Substitutions in an antibody Fv against an HK97 gp10 family phage protein

The target is an HK97 gp10 family protein from an uncultured Caudovirales phage, and the sequence used may represent one domain of it. The site consists of a loop and neighbouring helical surfaces.

Target sequence: MANDITMNVNIKNTISSSLAKIQKKLDALPKEAFNEFVKETPIRSGNARRNTKLVGDEIRANYPYAKRLDEGYSQQSPDGMVKPTEAFLQKRMKQILRGK

Starting Fv: VH: EVQLQQSGPELVQPGASVKISCKTSGYTLTNPYMHWVKQSHGKSLEWIGGIYTGDGKTSYKQSFKDKATLTVDKSSSTAYMELNSLTSEDSAVYYCATYRSSYWGQGTLVTVSA VL: DILLTQSPAILSVSPGERVSFSCRASQSISSYLHWFQQRINGSPRLLIEYASNSASGIPSRFSGSGSGTDFTLTINSVESEDIADYYCQQRRQYPITFGSGTKLEIK

The two are predicted to dock like this:
């Protein structure tokens, strides 16, 4: 928010539509990250996925064993959910900034 | 900075057991999975298993289930691997590595003499 | 278990040349493929994680690409300090598995 990148552009009309496309894709990132996080959440009874929510820009895994799953406890997800989601975001950010 | 310091080389007789230590610093063992890896001479790396430091739950590659035993001592920030019933096929360098394999110990050479 | 097949076993190139290492998985591992460097008498060193993300402190000449089953590590201008064995690793599922390695030699 207050520390977000701010671009003070007084005369850059030719790049404003490109910046708008980039901003729209950046605005979609929280939902994309949430979808990736849920995808990485192990399935047993579906409880973990049902208790994972996106609230604003915050992914909340509200169940008592979330930390253990994130630390590789489940055979389905050795790297948990947070780290793969971060890797996805890094890759996605590079794509967006390259106009993809 | 995270550092993993392993115990020194071991020269042992067939049939004996050996216990390798892996002491961590800059990182508490209340954090997650510690992995153990074997590297035989001229061969690739082979995952042995890992231990979740919170409750001591272990996971082993099937071929190592009866060979290796993983433990952890939280008070000393030290993980251990015991190898039993050693044969010449167990001669290798053994590594500990942190969760997600970001940090590795220096390796422990185990030589099983005939 | 997920088998990782690395090829070739040995790469021999001149300094400054571009080189590529191949790793093929026996089933899709999405982007959960990681690359390690091991110099003689050294421990494995993480180079690339999640197929394309450089680890901290890794020179920019190293890059990774791929997803699914086919992955590539590239050094765009080989330096003498790059003499090492290179391994791929998957952490999509247990057991964690490694490729057989590719040895890089400098002519």
């Amino acid at each position: 928010m207050a520390n977000d990148i701010t671009m003070n552009v007084n005369i850059k009309n030719t790049i404003s539509s490109s910046l708008a496309k980039i901003q729209k894709k950046l605005d979609a990132l929280p939902k994309e990250a949430f979808n990736e996080f849920v995808k990485e959440t192990p399935i047993r009874s579906g409880n973990a996925r049902r208790n994972t929510k996106l609230v604003g820009d915050e992914i909340r895994a509200n169940y008592p064993y979330a930390k253990r799953l994130d630390e590789g406890y489940s055979q389905q997800s050795p790297d948990g959910m947070v780290k793969p989601t971060e890797a996805f975001l890094q890759k996605r950010m590079k794509q967006i900034l390259r106009g993809k | 900075e995270v550092q993993l310091q392993q115990s020194g080389p071991e020269l042992v007789q067939p049939g004996a057991s050996v216990k390798i230590s892996c002491k961590t610093s800059g990182y508490t063992l209340t954090n997650p999975y510690m992995h153990w890896v074997k590297q035989s001479h001229g061969k690739s790396l082979e995952w042995i298993g890992g231990i979740y430091t919170g409750d001591g739950k272990t996971s082993y590659k099937q071929s190592f289930k009866d060979k290796a035993t993983l433990t952890v001592d939280k008070s000393s920030s030290t993980a251990y691997m015991e190898l039993n019933s050693l044969t010449s096929e167990d001669s290798a360098v053994y590594y500990c590595a942190t969760y997600r394999s970001s940090y590795w110990g220096q390796g422990t050479l185990v030589t099983v003499s005939a | 278990d997920i088998l990782l097949t690395q090829s070739p076993a040995i790469l021999s190139v001149s300094p400054g040349e571009r080189v590529s290492f191949s790793c093929r998985a026996s089933q899709s591992i999405s982007s959960y493929l990681h690359w390690f460097q091991q110099r003689i008498n050294g421990s494995p060193r993480l180079l690339i994680e999640y197929a394309s993300n450089s680890a901290s402190g890794i020179p920019s000449r190293f890059s990774g690409s791929g997803s699914g089953t086919d992955f590539t590590l590239t050094i765009n201008s080989v330096e003498s300090e790059d003499i090492a064995d290179y391994y791929c690793q998957q952490r999509r599922q247990y057991p964690i598995t490694f490729g057989s390695g590719t040895k890089l030699e400098i002519k």

Numbering is sequential along each chain; antibody residues are marked VH or VL, and unmarked residues belong to the target. All structures and binding effects described here come from computation rather than measurement.

In the starting model, VH gathers around E71 and Y73 and extends its CDR-H3 to D70, D79 and K83. VL meets the loop at G72, Q75, P78 and D79, the helix from K83 to Q90, and E40. Each step alters the best design so far, called the baseline, and is compared with it.

The first step, VL Y32R/Y50K, is predicted to be damaging. In the baseline, VL Y32 hydrogen-bonds to E40 and rests against P84, while VL Y50 hydrogen-bonds to D79 and lies along K83, P84 and A87. The variant cannot be placed reliably on the target. Basic side chains might seem suited to these acidic partners, but the loss of one or both rings may outweigh any attraction. Both tyrosines stay.

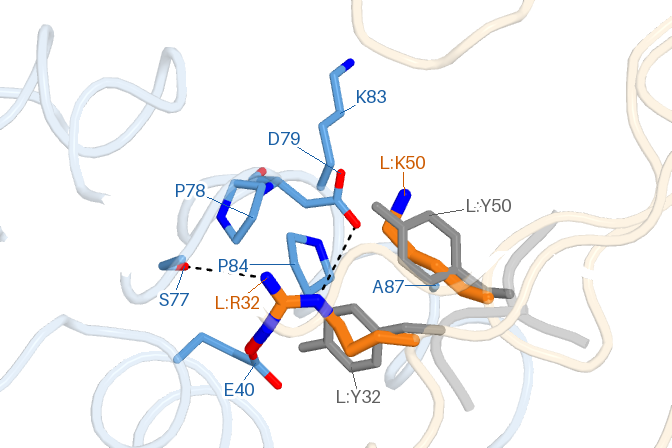
VL Y32R/Y50K near E40, D79, K83, P84 and A87, with old side chains in gray, new ones in orange and target residues in blue. These views use one predicted model apiece and draw its polar contacts as dashes; the text follows the consensus of the predictions, so the two can differ.

VL R91K is inferior by the score and is discarded. The CDR-L3 arginine lies against D79 and forms a salt bridge with it, whereas the lysine variant yields no dependable model of the complex. Since the charge is unchanged, the position probably relies on the reach or the broad hydrogen-bonding edge of the guanidinium group.

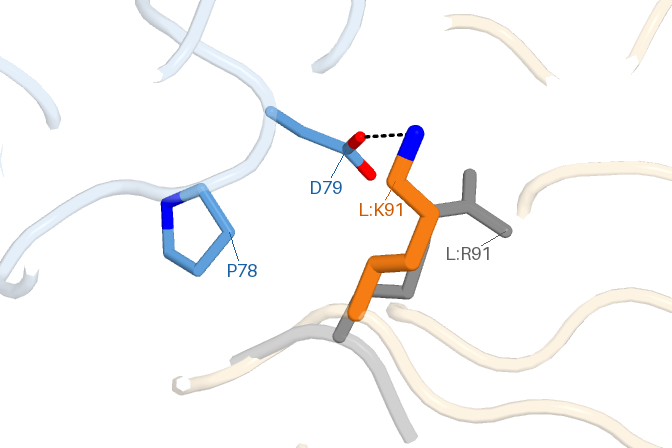
VL R91K beside P78 and D79.

The next substitution, VH R100Y in CDR-H3, is predicted to be advantageous. The arginine hydrogen-bonds to the D79 backbone and touches K83; the tyrosine gives up that bond and rests against both residues. VH Y99 gains a hydrogen bond to the P78 backbone, although some packing on R68, Y73 and D79 is lost elsewhere. A neutral ring plausibly suits the neighbourhood of K83 better than another positive charge. VH Y100 enters the baseline.

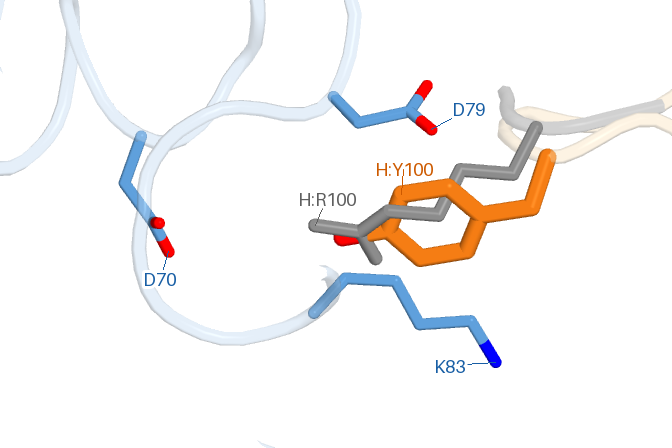
VH R100Y with D70, D79 and K83.

VL R91K/Q93A is far inferior by the score and is set aside. It again removes the arginine paired with D79, now along with a glutamine that only grazes Q75 and P78, and no trustworthy arrangement emerges. The earlier result makes the lysine a likely contributor, but the alanine's share is unknown.

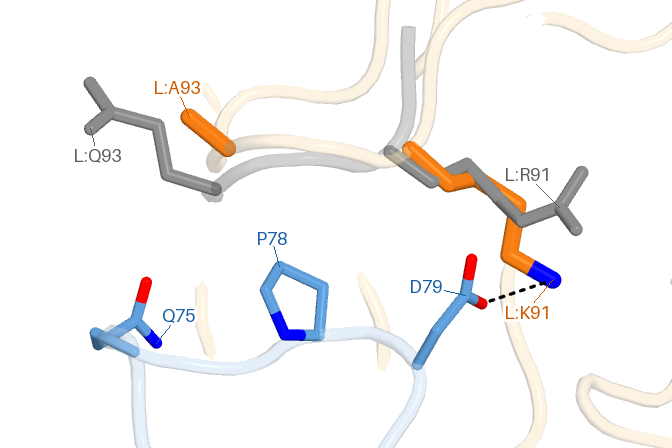
VL R91K/Q93A with Q75, P78 and D79.

Also in CDR-L3, VL R92P/Y94H is predicted to be severely damaging. VL R92 forms a salt bridge with E40, and VL Y94 hydrogen-bonds to the G72 backbone while covering Q75 and P78. The new contacts are too uncertain to describe. Proline removes a charge and may distort the CDR, and histidine offers less surface, but these effects cannot be separated. The baseline stands.

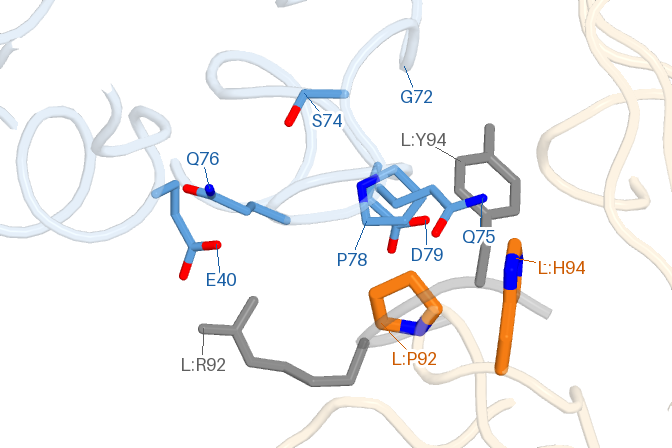
VL R92P/Y94H near E40, G72, Q75 and P78.

With VH Y33R, the design is superior by the score. The CDR-H1 tyrosine has no persistent contact with the target, whereas the arginine lies against E71 and hydrogen-bonds to its backbone. The bond from VH Y99 to P78 disappears. A long hydrogen-bond donor seems to put an idle position to use, and the substitution is carried forward.

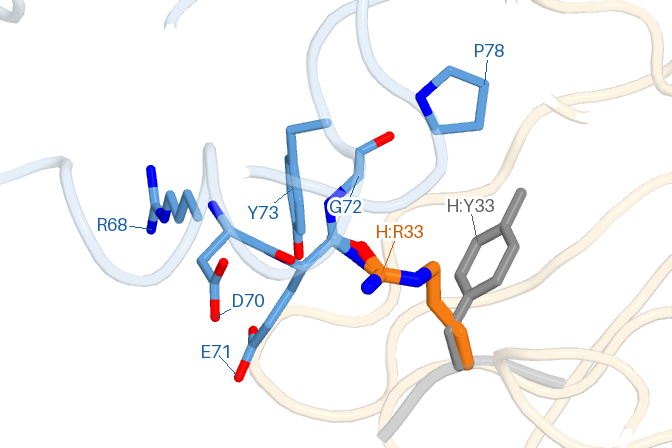
VH Y33R with D70, E71, G72, Y73 and P78.

VH Y100T with VL N53F is predicted to be strongly damaging and is not retained. It removes both the ring lying on D79 and K83 and an amide that hydrogen-bonds to Q90 and the A87 backbone. The Fv no longer adopts a well-defined position. Threonine may be too short and phenylalanine cannot reproduce those bonds, so either could be responsible.

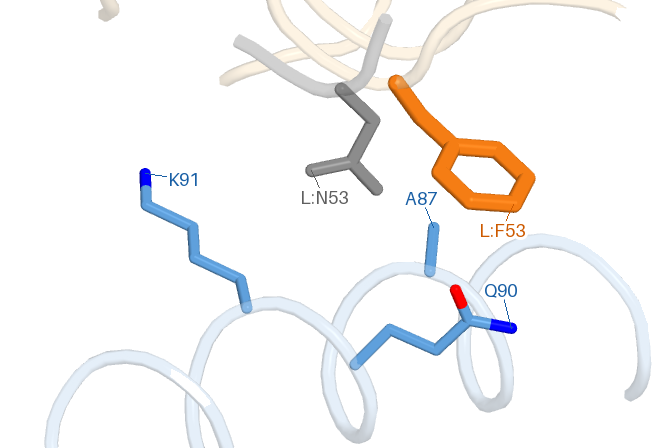
VL N53F beside A87, Q90 and K91.

VH Y100F is predicted to be tolerated, with essentially no net change. Phenylalanine rests on D79 and K83 as tyrosine does, while VH R33 and VH Y99 gain hydrogen bonds to the backbone at G72 and P78, respectively. The ring therefore appears to matter more than its hydroxyl. The baseline keeps tyrosine.

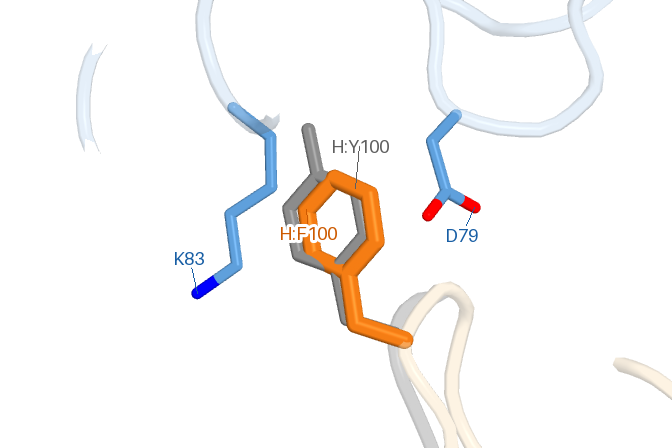
VH Y100F against D79 and K83.

By the score, VH R33N is level with the baseline, so arginine remains. Asparagine loses the packing on E71 but preserves the hydrogen bond to its backbone. This suggests that the position can be served by a suitably placed donor without a positive charge.

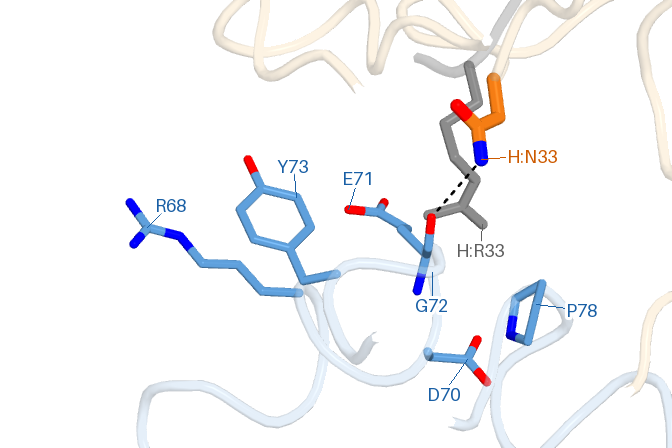
VH R33N with D70, E71, G72, Y73 and P78.

In CDR-H2, VH Y52R is predicted to be tolerated without gain and is not adopted. Tyrosine contacts E71 and Y73; arginine contacts R68 and forms a salt bridge with E71. VH D55 also loses its hydrogen bond to Y73, so the new charge pair may merely compensate for reduced contact with that ring.

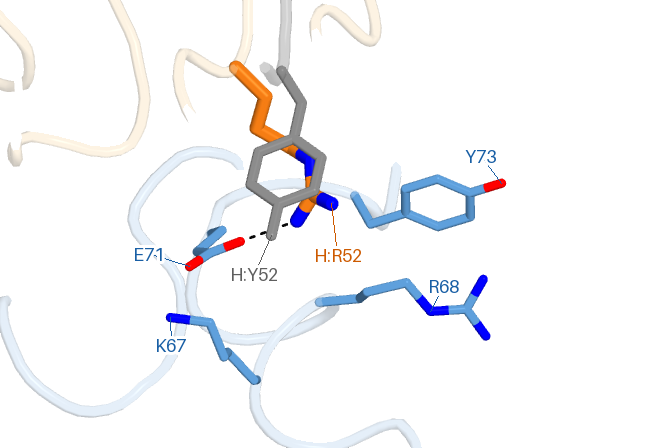
VH Y52R among K67, R68, E71 and Y73.

VL S52E is neither superior nor inferior by the score. Serine scarcely reaches K91, whereas glutamate lies against it and forms a salt bridge. An ion pair at the edge of an interface may repay little more than the cost of displacing water and ordering flexible side chains. Serine is kept.

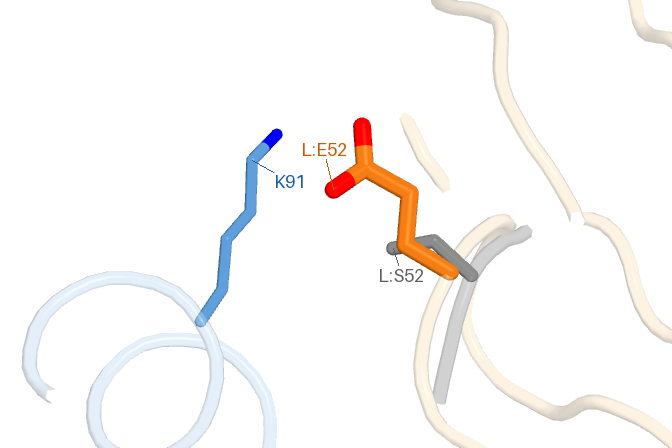
VL S52E beside K91.

The pairing of VH Y52L with VL Y94E is predicted to be tolerated but no better, leaving the baseline unchanged. Leucine maintains the packing on E71 and Y73. Glutamate retains contact with Q75 and P78, including a main-chain hydrogen bond with Q75, but loses the tyrosine's contacts with G72 and S74. Hydrogen bonds from VH R33 to E71 and from VH D55 to Y73 also vanish. The contacts do not explain why these losses cost so little.

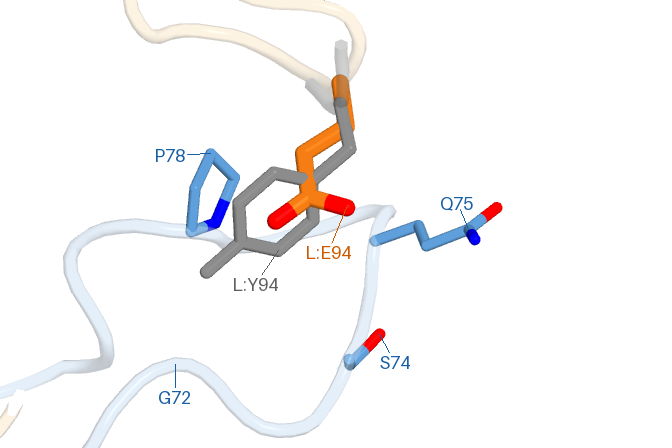
VL Y94E with G72, S74, Q75 and P78.

VL Y32K/Y94W is far superior by the score and becomes the baseline. Lysine replaces the hydrogen bond to E40, and the packing on E40 and P84, with a salt bridge to E40. Tryptophan preserves the bonds to the G72 and Q75 backbones and still covers Q75 and P78; it loses contact with S74, while its own backbone makes a further bond to Q75. Charge complementarity and a broader ring on the loop may both help, though neither is tested alone. The first step's result thus seems not to reflect a general intolerance of positive charge at VL 32.

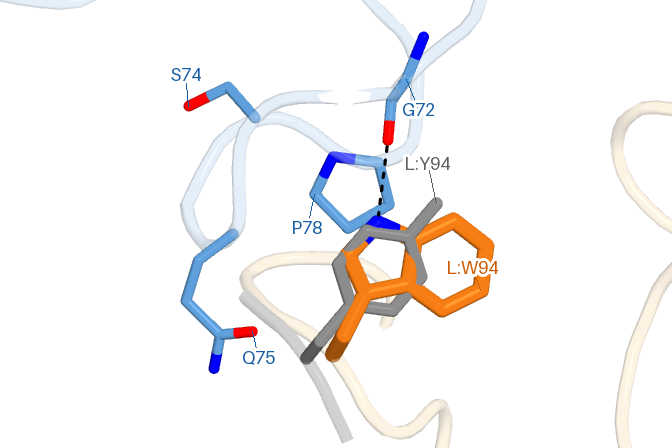
VL Y94W with G72, S74, Q75 and P78.

VH R33F combined with VL Y50P is predicted to be highly damaging and is rejected. In this baseline, VH R33 hydrogen-bonds to the backbone at E71 and P78, and VL Y50 bonds to D79, lines K83, P84 and A87, and engages K91 through its own backbone. No credible complex is obtained for the variant. Phenylalanine lacks a side-chain donor, and proline removes both a ring and a backbone NH, so either or both may be at fault.

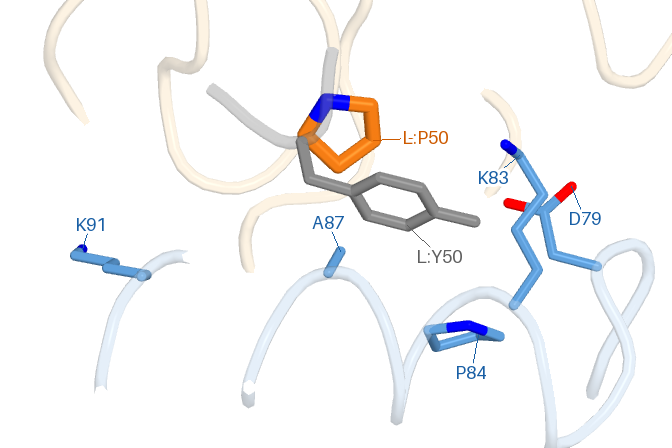
VL Y50P with D79, K83, P84, A87 and K91.

VH Y52H/Y99P is predicted to be advantageous and is kept. VH Y52 rests on E71 and Y73 and bonds to the G72 backbone; histidine stays against Y73 and instead hydrogen-bonds to R68 and E71. Proline gives up the bond from VH Y99 to the D70 backbone and makes no lasting contact. Elsewhere, VH R33 gains contacts with G72 and Y73, VL I96 meets P78, and VH D55 loses its bond to Y73. Histidine, able to donate and accept, may suit its oppositely charged partners, and proline may shape CDR-H3, but their contributions are unresolved.

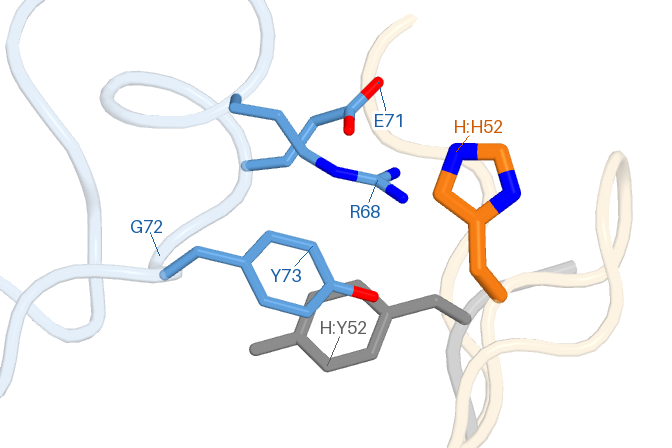
VH Y52H among R68, E71, G72 and Y73.

The best design overall carries VH Y33R/Y52H/Y99P/R100Y and VL Y32K/Y94W. It is far superior to the starting Fv by the score, and its interface is modelled with confidence.

Final Fv: VH: EVQLQQSGPELVQPGASVKISCKTSGYTLTNPRMHWVKQSHGKSLEWIGGIHTGDGKTSYKQSFKDKATLTVDKSSSTAYMELNSLTSEDSAVYYCATPYSSYWGQGTLVTVSA VL: DILLTQSPAILSVSPGERVSFSCRASQSISSKLHWFQQRINGSPRLLIEYASNSASGIPSRFSGSGSGTDFTLTINSVESEDIADYYCQQRRQWPITFGSGTKLEIK

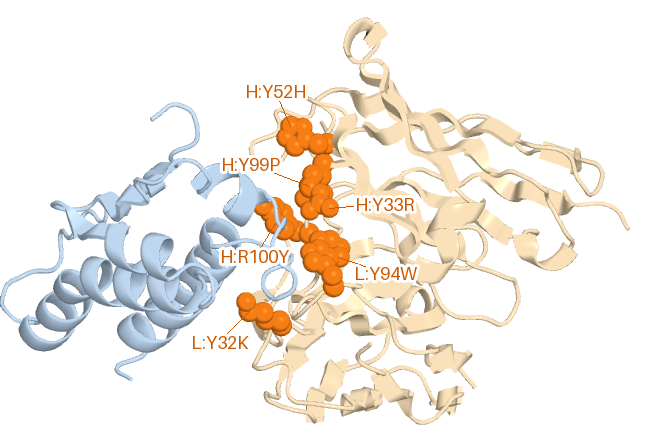
The final complex, with the target in pale blue, the Fv in pale orange and side chains that differ from the start as orange spheres.

The predictions favor a binder that answers this target's charges and lays rings along its loop and the following helix. The charge pairs are VL R91 with D79, VL K32 with E40, VL E49 with K83 and VH D55 with R68. The favored rings are tyrosine or phenylalanine at VH 100 against D79 and K83, tyrosine at VL 50 along the helix, and tryptophan at VL 94, in company with VL K32, over Q75 and P78. Polar groups complete the interface: arginine or asparagine at VH 33 for the E71 backbone, histidine at VH 52, introduced with VH P99, for R68 and E71, and asparagine at VL 53 for A87 and Q90.

The predictions disfavor lysine in place of VL R91, as well as combinations that strip the ring from VL 50 or VH 100 or put proline at VL 92. An added salt bridge is not sufficient in itself, since those from VH 52 to E71 and from VL 52 to K91 bring no clear gain in predicted binding.